A glutamate on a helix of the target, a 4Fe-4S ferredoxin from Desulfurococcaceae, lay at the centre of the site addressed by an antibody Fv. All structures and binding outcomes described here were computational predictions, and none was measured experimentally.

Target sequence: MYILPRLIDVNAKASILREAKRILVAGRCVESEHREILEEVAGKGGYVVLTACPEAEHVNMLGFKLAGILARGSYEEVAVLTVDGSLHCTQLHWMLEEVCKISGKCPARRHIVIYKGKPREISVEAVKASRFLYRVDKLLGSSGGAPVD

Starting Fv: VH: EVQLQESGPSLVKPSQTLSLTCSVTGDSDTNDSISWIRKFPGNKLEYMGYISSLGDTYYHPSLKSRISITRDTSKNQYYLQLNSVTTEDTATYYCARFPYDYWGQGTSVTVSS VL: DIVLTQSPATLSVTPGDSVSLSCRASQSVVNLLHWYQQKSHESPRLLIKYASALLSGIPSRFSGSGSGTDFTLSINSVETEDFGMYFCQQLFDEPSTFGGGTKLEIK

The predicted pose of the binder on its target:
Amino acid sequence: MYILPRLIDVNAKASILREAKRILVAGRCVESEHREILEEVAGKGGYVVLTACPEAEHVNMLGFKLAGILARGSYEEVAVLTVDGSLHCTQLHWMLEEVCKISGKCPARRHIVIYKGKPREISVEAVKASRFLYRVDKLLGSSGGAPVD
Amino acid sequence: EVQLQESGPSLVKPSQTLSLTCSVTGDSDTNDSISWIRKFPGNKLEYMGYISSLGDTYYHPSLKSRISITRDTSKNQYYLQLNSVTTEDTATYYCARFPYDYWGQGTSVTVSS
Amino acid sequence: DIVLTQSPATLSVTPGDSVSLSCRASQSVVNLLHWYQQKSHESPRLLIKYASALLSGIPSRFSGSGSGTDFTLSINSVETEDFGMYFCQQLFDEPSTFGGGTKLEIK
């Protein structure tokens, strides 16, 4: 099993990134625990994969690095892949949205979570709503009242 | 299956422009990033530059003043121009598709009077 | 530019021998290093990406290791079709650069 390059460690001008059309930022727990799903998602999408771990690496530094990567090249897409419900990795979804807000260069973006052993795409709206506990509480009362877990 | 094929002149005179074509065939993404790499006599490889799927180009700094990489996506063809060649540009020229799993056969170019 | 130094320049072996080829970078390239094989009159063939990921269709006798500045390509029990040139390439910084190559030849 080979080790994928870490987002925090790569040069923003790296030729492998700037030649890539599509970048996948994967939680490091995905690399270690869901390698088959990671390879499936990355292979189908033609992604160059970078790993990140908000538990070990400050999400602000990860976001700054990603913003630098986007500023130094042109990309079709940036995607995030995490294990759903991870205490720390959910931040990577918010990080991508924040980078897009502050950057003048935001390509198409995708948010993918592993839930019950399968990769599942979630909407930008769901990512944005997840920052607001009151809004989530109201949504559960009106249409999605089924228990989480 | 994806295939790449370089074509162009085998002999170019000093000070002229070298023009090469990379034709890409097979069932693939038609907007792949294509790189040009050359191999000198003595087996030294030099990365010359690329054109990305979005049309962005990168050129090796030593070649920047003389090189142009372009494409025609309707023909799935990619072009290398190298101006003002010297005998030091004698090499075998390759095109390759990112992530370098597919290469053309190469075309040998000699620069000589 | 990042300089990749390959050693030895030439390696003479008998089929069945196991060999290791070295690639050293002038600065860390993390694991953004690829290995290629090039036989006479052929184009380069990608063997290994990201220092250690063997491409599909490449025999399992090939393996790669290393990170940072020191990288190794290993061939367990060399076969007659393995003779030729081997190159490393870094994709960490622009311009991407290649090593000078190691020639693997029959003894």

Fv residues are marked HC (heavy chain) or LC (light chain), unmarked residues belong to the target, and numbering is sequential along each chain. Initially, E19 accepted hydrogen bonds from HC S35, HC Y47 and HC Y100. HC F98, LC L32, LC Y50 and LC L91 packed around I16, while K21 formed a salt bridge with HC D32 and R18 another with LC E94. Each step was compared with the best design so far, the incumbent.

The LC S96L variant was predicted to bind far worse than the starting design. The serine, in CDR-L3, had only grazed S15, and with leucine no reliable pose was obtained. A larger, branched side chain may have lacked room beside the helix.

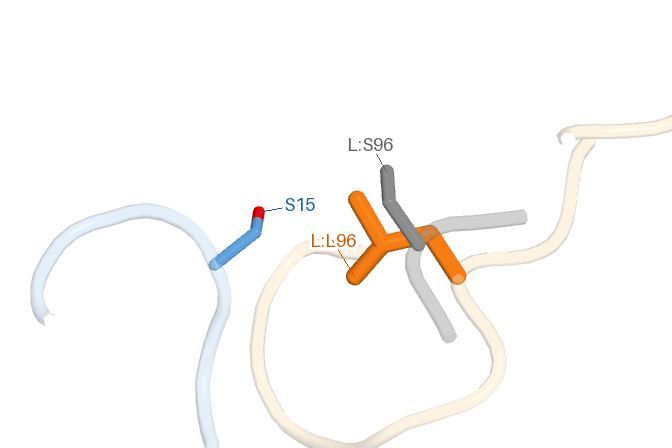
LC S96L beside S15, with the old side chain in gray, the new one in orange and target residues in blue. The close-ups each come from a single predicted structure, whose polar contacts are dashed; the text follows the consensus of the predictions, so the two can differ.

Introducing LC A53M raised the predicted affinity. In CDR-L2, alanine had rested against Y2, whereas methionine packed against I3 and L4. Its longer, flexible side chain probably covered more of this hydrophobic N-terminal segment. The variant became the incumbent.

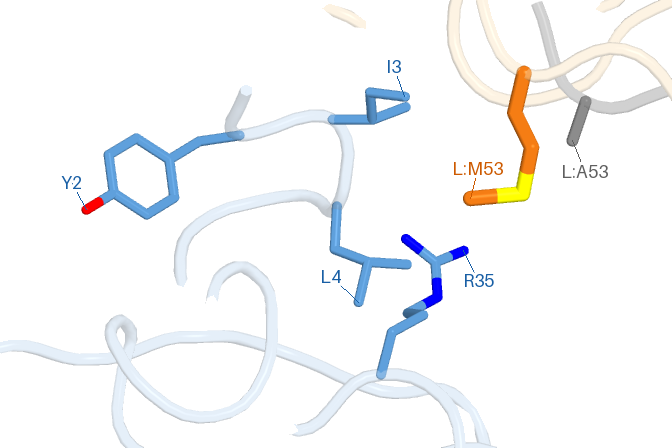
LC A53M with target Y2, I3, L4 and R35.

For LC D93Y, the prediction was sharply reduced binding. The CDR-L3 aspartate had hydrogen bonded to N11, and the variant could not be placed with confidence. Losing that polar contact may have been costly in this version of the loop, and the substitution was set aside.

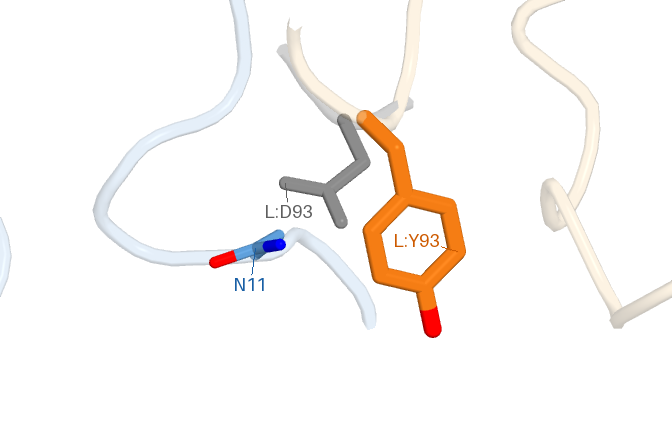
LC D93Y near N11, with the variant superimposed on the earlier pose.

LC L91Y was modelled as roughly neutral and was not retained. Like leucine, tyrosine packed on I16 and bonded to S15 through its backbone, and it added a bond between the two main chains. LC M53 meanwhile shifted from I3 and L4 to Y2. Since main-chain bonding needs no particular side chain, the ring apparently offered little.

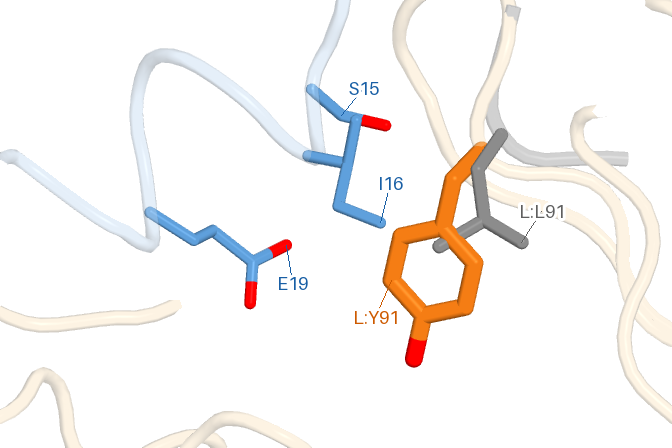
LC L91Y with target S15, I16 and E19.

HC L54Y was a predicted loss for binding. The CDR-H2 leucine had packed against K21, S74, Y75 and E76. Tyrosine gave up K21 and hydrogen bonded to the E76 backbone, while HC S53 lost its bond to E76. The ring may have unsettled its neighbours, although contacts gained elsewhere left the cause uncertain. Leucine was kept.

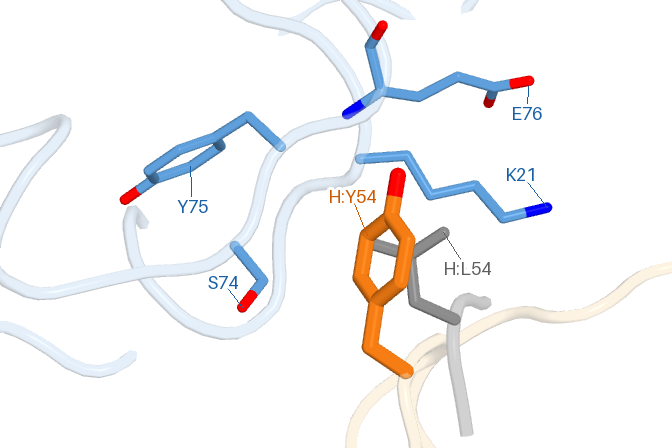
HC L54Y with target K21, S74, Y75 and E76.

With HC S33Y, engagement of the target was expected to be severely impaired. This CDR-H1 serine had lain at the edge of E19, and tyrosine yielded no dependable complex. An aromatic ring probably crowded the hydrogen-bond donors around the glutamate.

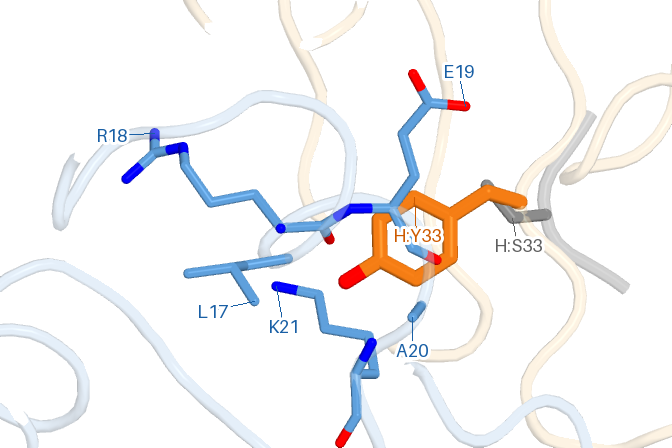
HC S33Y near target residues L17 to K21, with the variant superimposed on the earlier pose.

The variant combining HC S33I and LC N31D was predicted to bind far worse. No reliable pose emerged. Isoleucine again put bulk beside E19, while aspartate removed the CDR-L1 amide that had hydrogen bonded to the I3 backbone; a carboxylate cannot ordinarily donate such a bond. Either change could have been responsible.

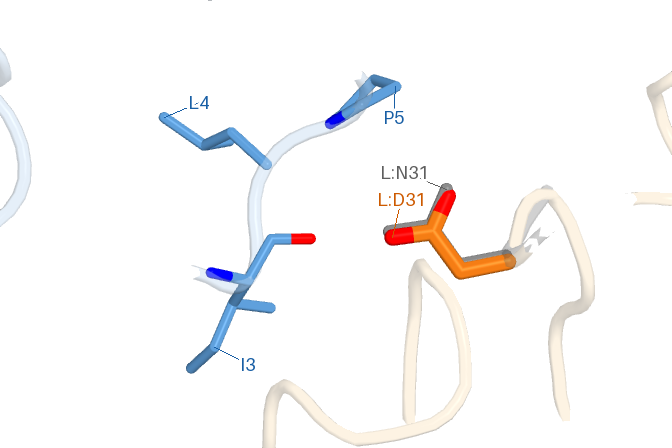
LC N31D near I3, L4 and P5, with the variant superimposed on the earlier pose.

Introducing HC S53D together with LC Y50H greatly lowered the predicted affinity. The binding mode became uncertain. HC S53 had hydrogen bonded to E76, which an aspartate would tend to repel, and LC Y50 had covered L4, P5 and I16, a nonpolar patch perhaps less suited to histidine. The two effects were not separated.

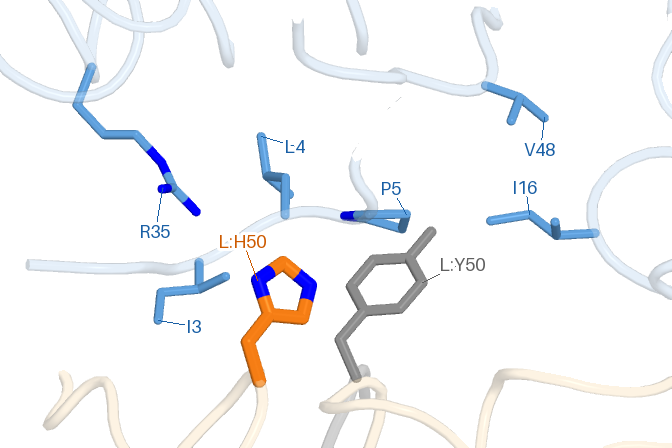
LC Y50H with target I3, L4, P5, I16, R35 and V48.

For HC F98W, the prediction was essentially unchanged binding. Tryptophan preserved the CDR-H3 packing on I16, E19 and A20, reached G46, Y47 and V48, and hydrogen bonded to the I16 backbone. The larger ring evidently fitted, but contacts with K21 were rearranged and the wider footprint brought no net benefit. Phenylalanine remained.

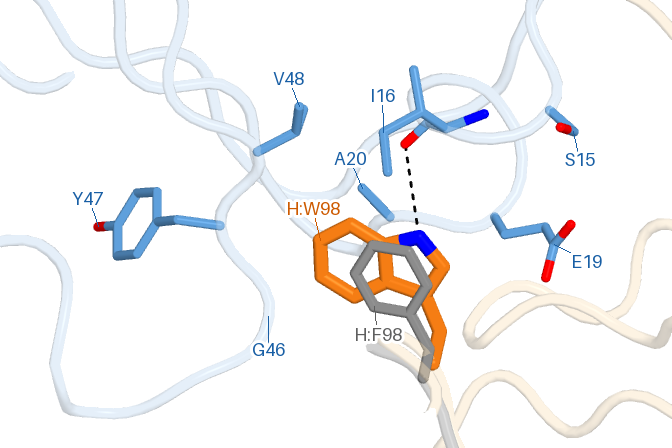
HC F98W with target S15, I16, E19, A20, G46, Y47 and V48.

HC L54I was computed to make little difference and was not adopted. Isoleucine touched only S74, relinquishing K21, Y75 and E76, which suggested that this peripheral packing contributed little.

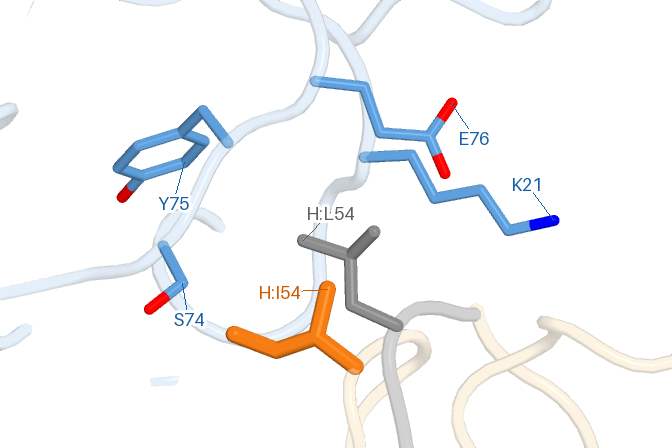
HC L54I with target K21, S74, Y75 and E76.

HC F98L paired with LC F92L was a large predicted loss. HC L98 kept E19 but no longer reached I16 or A20, and HC S35 lost its bond to E19. LC L92 only brushed the D9–A14 loop, where phenylalanine had packed on V10 and N11. Thinner packing at the centre was a plausible cause, but neither substitution was tested alone.

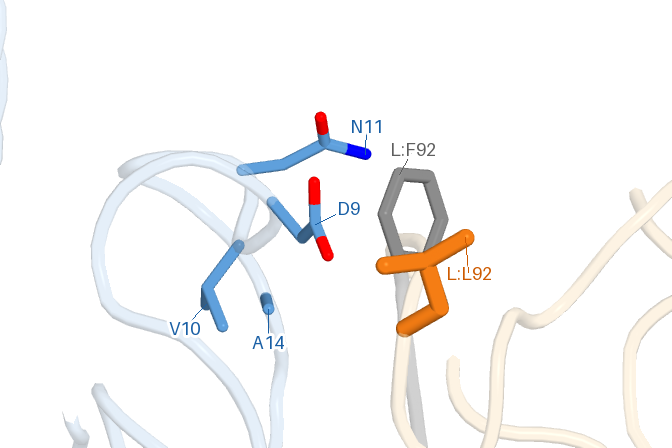
LC F92L with target D9, V10, N11 and A14.

With HC S52Y and LC S96D, engagement was expected to weaken. The CDR-H2 serine had touched K21, whereas tyrosine spread over E19, A20, K21 and S74 and bonded to the backbones of A20 and S74. Aspartate hydrogen bonded to S15 but placed a negative charge near E19. Repulsion may have outweighed the added contacts, and the pair was discarded.

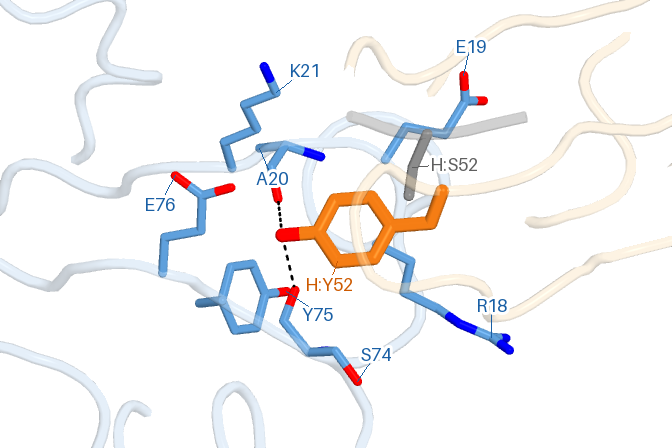
HC S52Y with target R18 to K21 and S74 to E76.

The variant carrying LC Y50I and LC L91Q was predicted to bind better. Isoleucine packed on Y2 and L4, where tyrosine had covered L4, P5 and I16, and LC S52 and LC M53 also settled against Y2. Glutamine kept the packing on I16, formed main-chain bonds with S15 and I16, and added a hydrogen bond to E19. A neutral donor would suit that carboxylate, though the gain belonged to the pair. Both entered the incumbent.

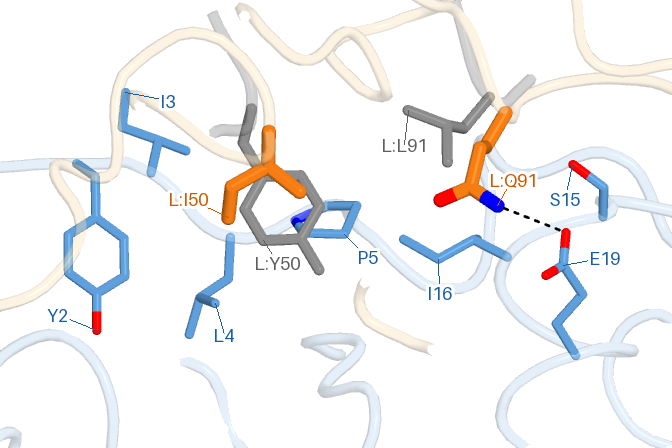
LC L91Q and LC Y50I with target Y2 to P5, S15, I16 and E19.

Introducing HC L54I into the new incumbent left the predicted affinity about the same. Leucine had now packed on S74, Y75 and E76, and isoleucine exchanged Y75 for K21. Either aliphatic residue appeared adequate, and leucine stayed.

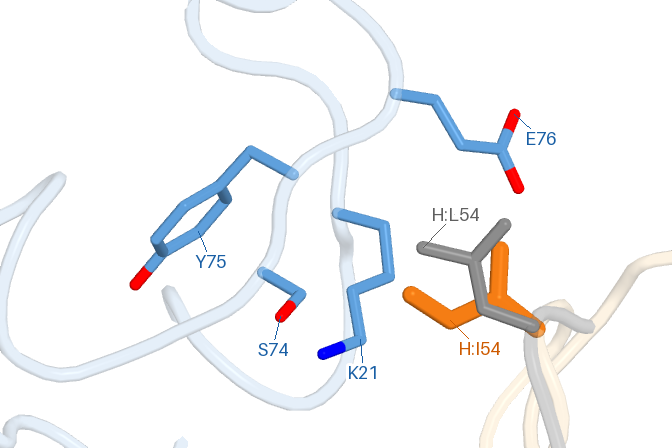
HC L54I with target K21, S74, Y75 and E76.

For HC D56G, LC F92N and LC D93Y together, the prediction was enhanced binding. Glycine gave up a marginal contact with S74. Asparagine replaced aromatic packing on V10 and N11 with packing and hydrogen bonds to N11, and tyrosine packed on N11 where aspartate had bonded to it. LC L32 gained V10 and LC I50 gained P5. LC D93Y had been strongly unfavourable alone, so its effect depended on context, possibly because LC N92 now supplied the polar contact. No single substitution could be credited, and all three were carried forward.

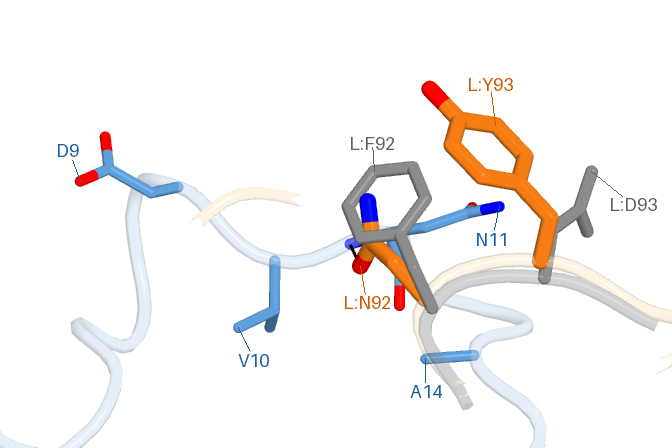
LC F92N and LC D93Y with target D9, V10, N11 and A14.

This design was the best overall, with a confidently modelled interface and far better predicted binding than the start. It carried HC D56G and LC Y50I, A53M, L91Q, F92N and D93Y.

Final Fv: VH: EVQLQESGPSLVKPSQTLSLTCSVTGDSDTNDSISWIRKFPGNKLEYMGYISSLGGTYYHPSLKSRISITRDTSKNQYYLQLNSVTTEDTATYYCARFPYDYWGQGTSVTVSS VL: DIVLTQSPATLSVTPGDSVSLSCRASQSVVNLLHWYQQKSHESPRLLIKIASMLLSGIPSRFSGSGSGTDFTLSINSVETEDFGMYFCQQQNYEPSTFGGGTKLEIK

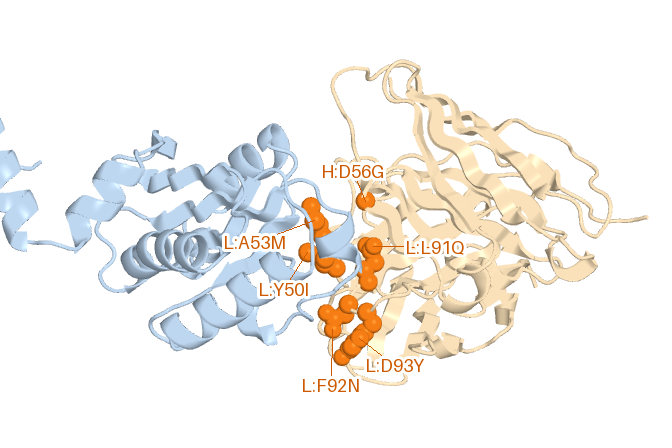
The final complex, with the target in pale blue, the binder in pale orange and side chains differing from the start as orange spheres.

Taken together, the predictions favoured surrounding E19 with neutral hydrogen-bond donors (HC S35, Y47 and Y100, and LC Q91), with small residues at HC 33 and LC 96. An aromatic at HC 98 suited I16, A20 and V48, and aliphatic residues at LC 32, 50 and 53 suited the hydrophobic surface around Y2, L4 and P5. The preferred design also bonded to the target backbone through LC N31, Q91 and N92, and retained HC D32 opposite K21 and LC E94 opposite R18. The predictions disfavoured tyrosine at HC 54, bulk beside E19 or S15, and removal of the hydrogen bond to N11 without a replacement. Combinations that placed acids near E19, E76 or the I3 backbone also fared poorly, and additional contacts alone did not ensure better predicted binding.